The target was NifB, a bacterial protein that helps build the FeMo cofactor of nitrogenase. The site combined an exposed strand, the largely nonpolar loop following it, and neighbouring loops and helices bearing charged side chains. The binder was a 68-residue miniprotein with three helices.

Target sequence, possibly a single domain of NifB: MAYRIAVASTDGIVVNQHFGHAEKFHIIELDAETGKYEYKGTREVERVCQGHYHNDSSFDKVIDVLSDVHAVLVAKIGSGASQQLESRGLTVYEAPFPVEPLVEKIIADKLWEVDEWQYPTKN

Starting binder sequence: MSREERRARYMRIMAPLFIPMIAEITRENPGVRTHRSFIAFIERYLQGALSDEMRNFYIRVFDEVMAQ

Predicted complex (target, then binder):
Amino acid sequence: MAYRIAVASTDGIVVNQHFGHAEKFHIIELDAETGKYEYKGTREVERVCQGHYHNDSSFDKVIDVLSDVHAVLVAKIGSGASQQLESRGLTVYEAPFPVEPLVEKIIADKLWEVDEWQYPTKN
Amino acid sequence: MSREERRARYMRIMAPLFIPMIAEITRENPGVRTHRSFIAFIERYLQGALSDEMRNFYIRVFDEVMAQ
Repeated sequence: MAYRIAVASTDGIVVNQHFGHAEKFHIIELDAETGKYEYKGTREVERVCQGHYHNDSSFDKVIDVLSDVHAVLVAKIGSGASQQLESRGLTVYEAPFPVEPLVEKIIADKLWEVDEWQYPTKN
Repeated sequence: MSREERRARYMRIMAPLFIPMIAEITRENPGVRTHRSFIAFIERYLQGALSDEMRNFYIRVFDEVMAQ
């Protein structure tokens, strides 16, 4: 089984981007059977928020870009946006922290099992 | 389990990961001794502002580290 996380980061080293301001997500795939992970590249998105204004079309596009992702890690997110993501089956973590130790902890504790996470529907 | 309950459980699980990082920061940066200086350090390191909830979490772990 492959567990995919999307990390809102400018540099892939720290989780440093607010969800609404994120312009890219770094995709990391965890193999639950081996306990190893692999960097799967970056996916670019339009920012959801531009100042106090957000674009519903951009939000839907982010959901589509992350349709195969199980969890999204961001530095900060509003409760409304977080609720919308989770209603679409994405688990959301507010995790302003260095990426590598965070990924290693997720694997060590098998956080996907604790989350009771839900696969996005995409057939 | 509610979203809020899941997040609280997540924070409890992740706190032990944060403790050694914060201990190293305080050890290597003697001037980081107050809540304000610690949060300023963290926000500079992360290149971003923390939410109130996350700021409070970091402060609680900082206080735990400083009490040792």

All structures and binding outcomes described here were computed, not measured. Each trial made one or two replacements in the best design so far and was compared with that design.

Trial 1 made the replacement Y10→M in the binder's first helix, where tyrosine had rested against target Y93, A95 and L111. For this variant, the predicted strength of binding grew, and M10 was carried forward. Methionine kept target Y93 and exchanged the other partners for F97 and L102. A flexible, nonpolar chain probably fitted this hydrophobic patch more easily than a rigid ring.

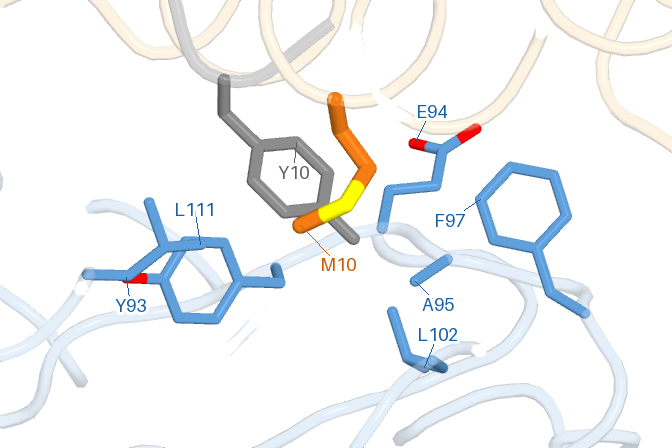
Binder Y10→M, with the old side chain in gray, the new one in orange, and target residues including Y93, A95, F97, L102 and L111 in blue. Each close-up shows one of several predicted models, with close polar atoms joined by dashes; the description keeps to bonds found in a majority of the models.

Trial 2 combined R7→Q in the first helix with A49→E in the loop before the third. The arginine had formed a salt bridge with target E94, while the alanine had only grazed target K76. Predicted affinity improved over the best design so far, and both replacements were kept. Glutamine hydrogen-bonded to the backbone of target E94, whereas the glutamate still made little contact with K76. The backbone bond may have helped, but neither replacement was tested alone.

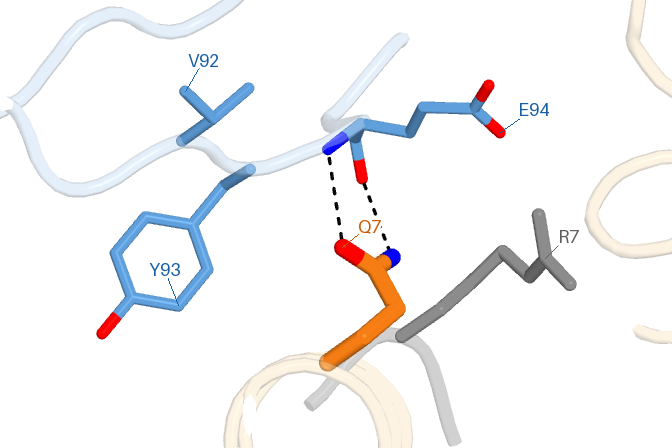
Binder R7→Q beside target V92, Y93 and E94.

Trial 3 introduced G48→T at a loop position with no lasting target contact. The computed verdict was improved binding, so T48 was retained. Threonine lay against target N16 and A75 and hydrogen-bonded to the N16 backbone, while binder Q47 gained a hydrogen bond to target D11. Offering both a hydroxyl and a methyl group, threonine plausibly anchored the loop on this partly polar surface.

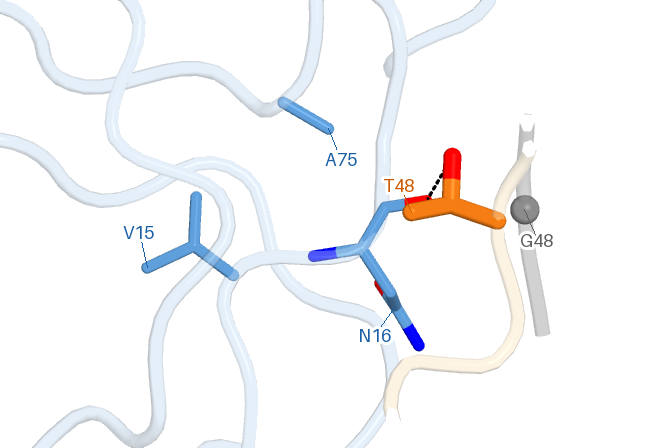
Binder G48→T with target V15, N16 and A75.

Trial 4 tested E53→L in the third helix, where the glutamate had sat near the like charge of target E94. The modelled strength of binding stayed about the same, and the replacement was not adopted. Leucine scarcely reached target E94. Any relief of repulsion may have been small, or offset as binder R6 left target Y93 and binder L17 left target K105.

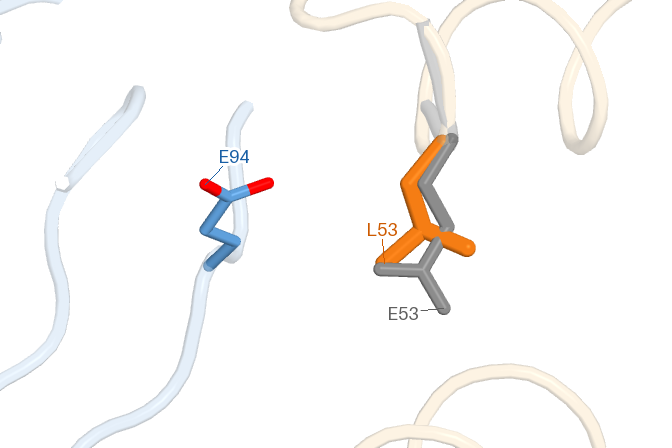
Binder E53→L near target E94.

Trial 5 made M54→Y, also in the third helix, where methionine had touched target P96 and F97. Predicted affinity was roughly retained, and the design kept M54. Tyrosine held target P96, lost F97, and met E94, hydrogen-bonding to its backbone. The new polar contact may have compensated for the lost packing.

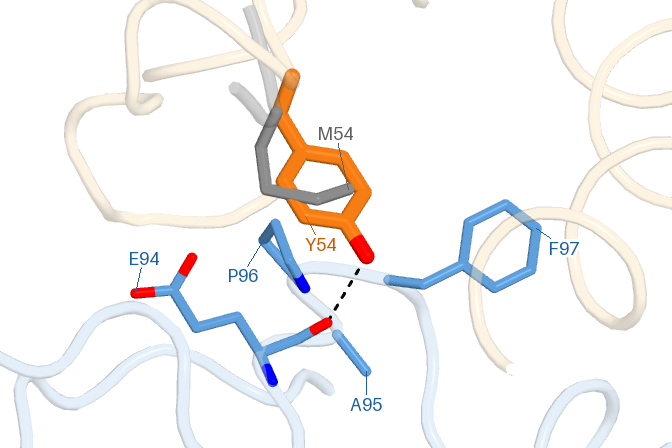
Binder M54→Y with target E94, A95, P96 and F97.

Trial 6 tried M54→I on the same methionine beside target P96 and F97. Binding was predicted to weaken, and the replacement was set aside. Like tyrosine, isoleucine contacted target E94 and P96 and missed F97. Its side chain could offer no hydrogen bond in return, which may explain the difference.

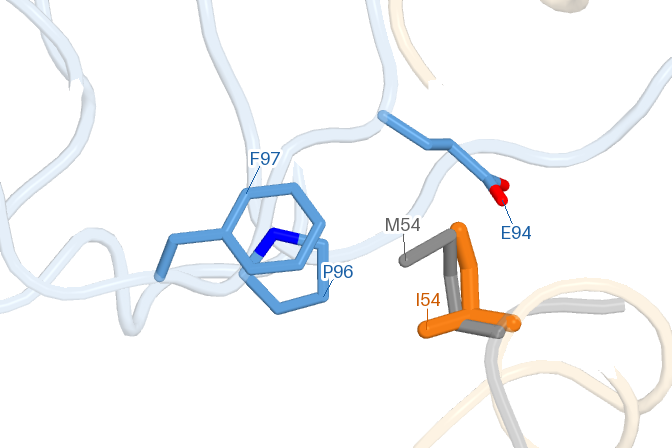
Binder M54→I with target E94, P96 and F97.

Trial 7 paired M14→D in the first helix with Y45→W in the second. The methionine had nestled among target F97, L102 and K105, and the tyrosine had touched target P98. For this variant, the predicted strength of binding shrank sharply, and neither replacement was kept. Aspartate made no stable contact, whereas tryptophan reached target V14 as well as P98. Placing a short, charged group by a hydrophobic patch was the likelier cost, although the pairing left that unproven.

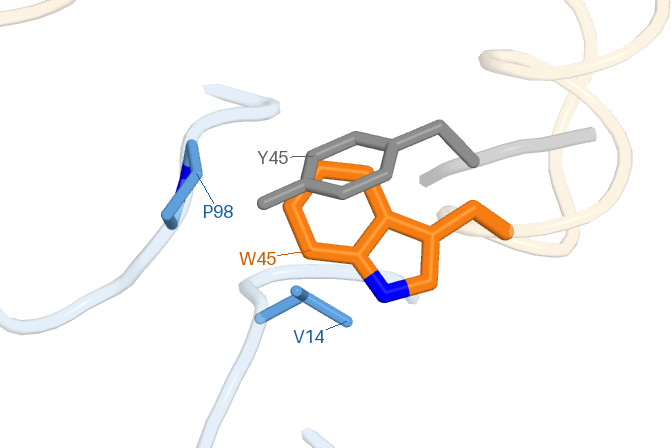
Binder Y45→W beside target V14 and P98.

Trial 8 made R3→A near the start of the first helix, where arginine had hydrogen-bonded to target S82 and leaned on E86. Computed affinity diminished against the best design so far, so R3 stayed. Alanine still touched target E86 but lost S82, and binder M14 slipped from target F97 and K105. The long polar side chain may have helped position the helix.

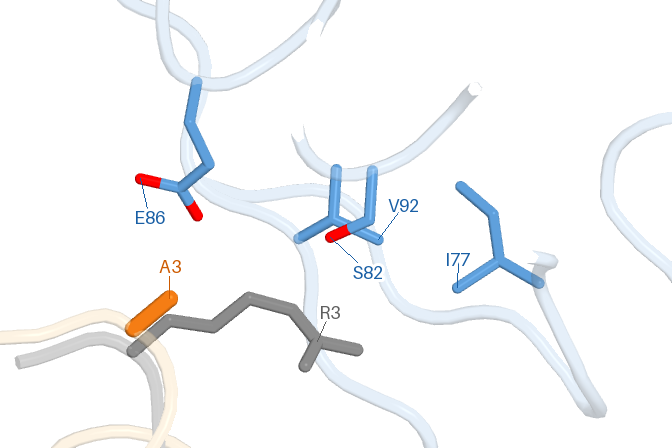
Binder R3→A with target I77, S82, E86 and V92.

Trial 9 introduced R6→F one turn further along. This arginine had formed a salt bridge with target E86 and lain against T91 and Y93. The prediction was much weaker binding, and the replacement was rejected. Phenylalanine contacted target Y93, L111 and W117, while binder M10 lost target Y93. The added hydrophobic packing apparently could not make up for the missing charge pair and the rearrangement nearby.

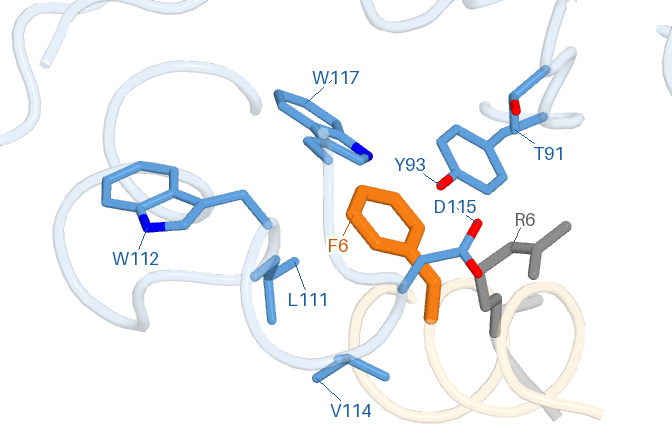
Binder R6→F among target residues including T91, Y93, L111 and W117.

Trial 10 tested L17→D in the first helix, where leucine had rested on target K105. The expected strength of binding fell, and L17 remained. Aspartate kept that contact and added a salt bridge with K105, but binder Q47 and T48 lost their hydrogen bonds to target D11 and N16. The new charge pair may have been worth less than those bonds, and aspartate is also poorly suited to helices.

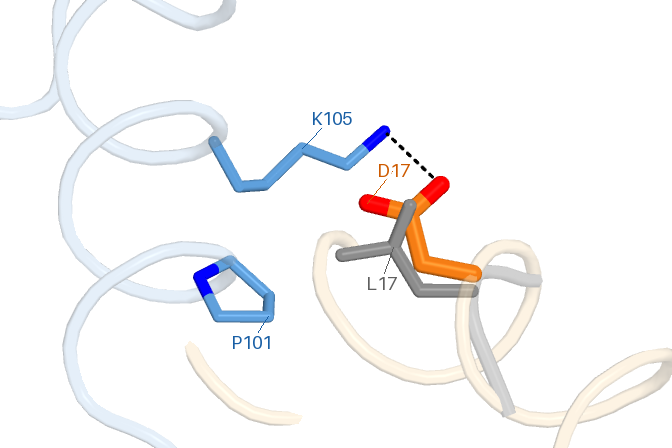
Binder L17→D with target P101 and K105.

Trial 11 combined R9→A and M14→I in the first helix. The arginine had touched target V114, and the methionine target F97, L102 and K105. Predicted affinity diminished, and both replacements were dropped. Alanine only brushed target L111, V114 and D115, while isoleucine retained just L102. Shorter reach at either position could have been responsible.

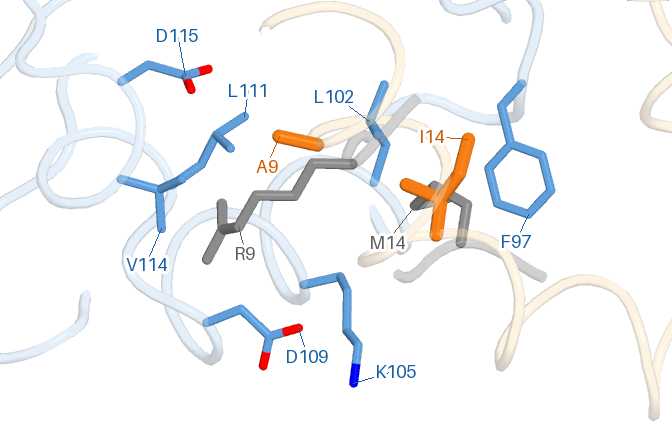
Binder R9→A and M14→I with target residues including F97, L102, K105 and V114.

Trial 12 joined R3→Q with Y45→D. The arginine had engaged target S82 and E86, and the tyrosine target P98. Binding was computed to be weaker than in the best design so far, which stayed as it was. Glutamine preserved the hydrogen bond to target S82 but lost E86, and aspartate found no lasting partner. Either loss might have mattered, as might the departure of binder M14 from target L102 and K105.

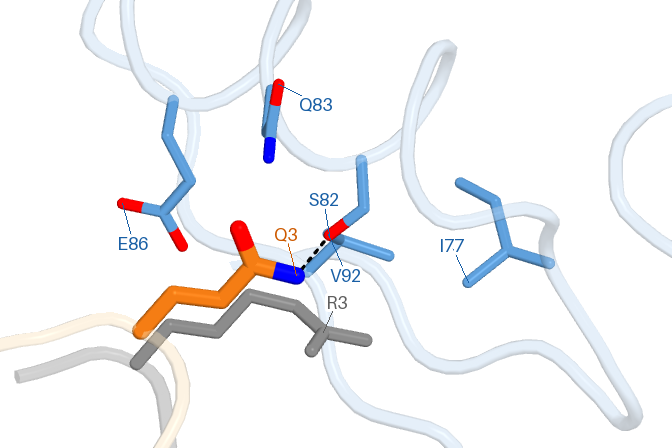
Binder R3→Q with target residues including S82, Q83 and E86.

Trial 13 made Y58→K in the third helix, where tyrosine had hydrogen-bonded to the backbone of target P96 and touched F97. For this variant, the modelled strength of binding shrank, so Y58 was kept. Lysine maintained the hydrogen bond but lost target F97. This suggested that the aromatic ring contributed packing which a hydrogen-bond donor alone did not supply.

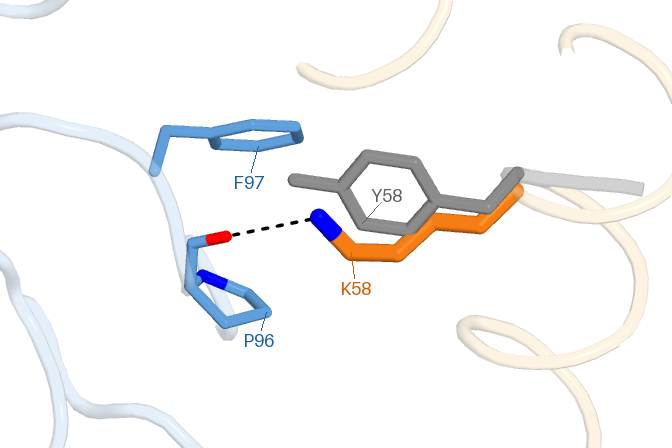
Binder Y58→K beside target P96 and F97.

Trial 14 paired R3→K with M14→Y, changing the arginine at target S82 and E86 and the methionine at target F97, L102 and K105. Predicted affinity dropped greatly, and neither replacement went forward. Lysine touched only target E86, while tyrosine contacted L102, K105 and I106 but not F97. The bulky ring may have unsettled the helix, since binder M10 and I13 also lost contacts, but its effect could not be separated from the lysine's.

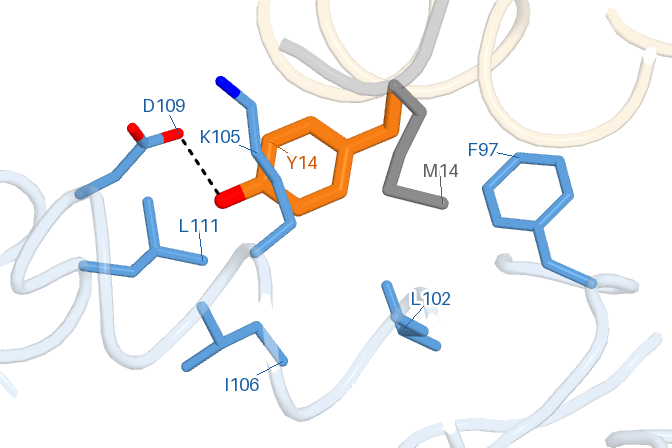
Binder M14→Y among target residues including F97, L102, K105 and I106.

Trial 15 introduced F18→E in the first helix, where phenylalanine had lain against target F97 and P98. The computed verdict was greatly improved binding, and this variant became the best design so far. Glutamate touched only target F97. Meanwhile, binder I13 gained target L111 and binder M14 moved onto target A95 and P96, although other contacts were lost. Removing the ring may have let the helix settle differently, but the contacts did not clearly explain so large a gain.

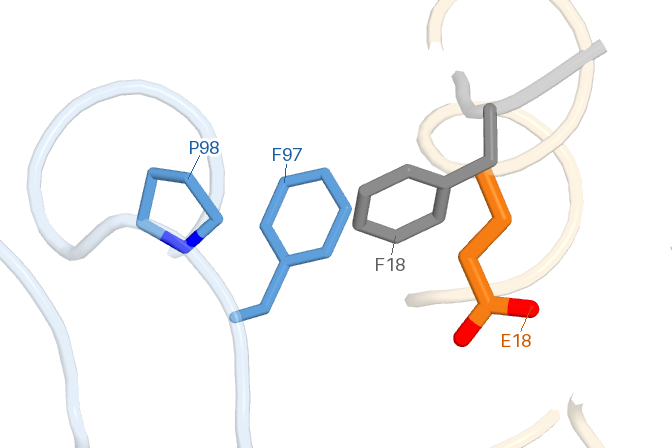
Binder F18→E with target F97 and P98.

Trial 16 combined R6→Y and M14→V. The arginine had formed a salt bridge with target E86 and touched Y93, and the methionine had rested on target A95 and P96. The predicted strength of binding decreased, and both replacements were discarded. Tyrosine contacted only target T91, and valine only target F97. The missing salt bridge, the shorter hydrophobic chain, or both probably accounted for the decline.

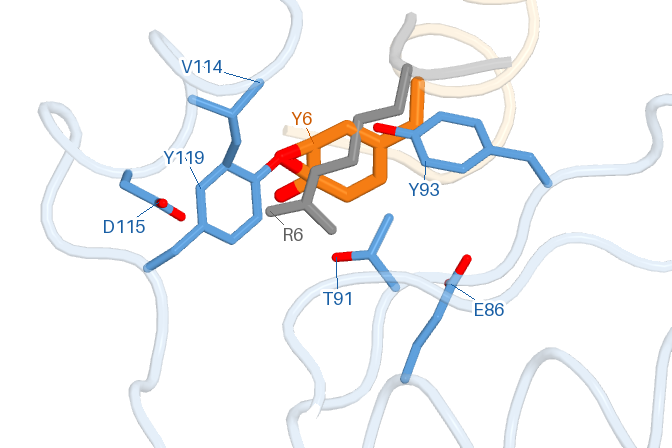
Binder R6→Y with target residues including E86, T91 and Y93.

The best design overall came from trial 15 and carried R7→Q, Y10→M, F18→E, G48→T and A49→E. It was predicted to bind far better than the start, and its interface was modelled with confidence.

Final binder sequence: MSREERQARMMRIMAPLEIPMIAEITRENPGVRTHRSFIAFIERYLQTELSDEMRNFYIRVFDEVMAQ

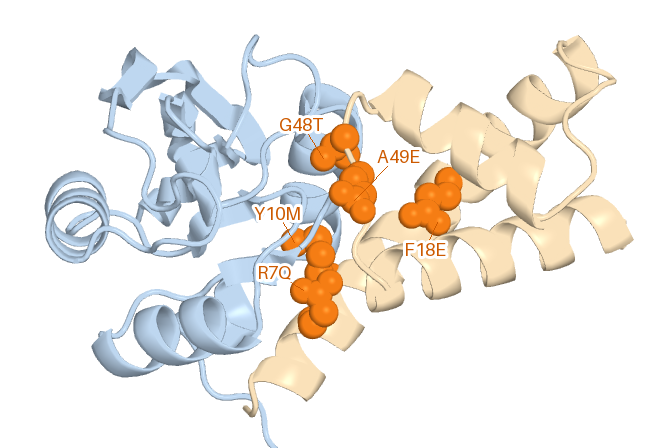
The whole final complex, with the target in pale blue, the binder in pale orange, and side chains differing from the start as orange spheres.

Taken together, the predictions favored a binder that covered the target's Y93 to F97 stretch and the adjoining helix with flexible, nonpolar side chains. Methionine suited binder positions 10, 14 and 54, although tyrosine did about as well at 54. Leucine was preferred to aspartate at binder position 17, and tyrosine to lysine at 58. Binder I13, M21, L46 and L50 added packing but were never varied.

Around that core, the predictions favored well-placed polar groups: arginine at binder position 6 to pair with target E86, threonine at 48 to meet the backbone of target N16, and glutamate over phenylalanine at 18. Binder Q7 and E49, supported only as a pair, ended up engaging the target's E94 backbone and K76, respectively. Arginine was preferred to alanine at binder position 3, though it lay outside the final interface.

The predictions argued against aromatic residues at binder position 6, isoleucine at 54 and, less certainly, any of the substitutes tried at 14, each of which came with another replacement. They also cautioned against judging a replacement by one attractive contact, since a new salt bridge or extra hydrophobic packing could accompany weaker predicted binding when the rest of the interface shifted.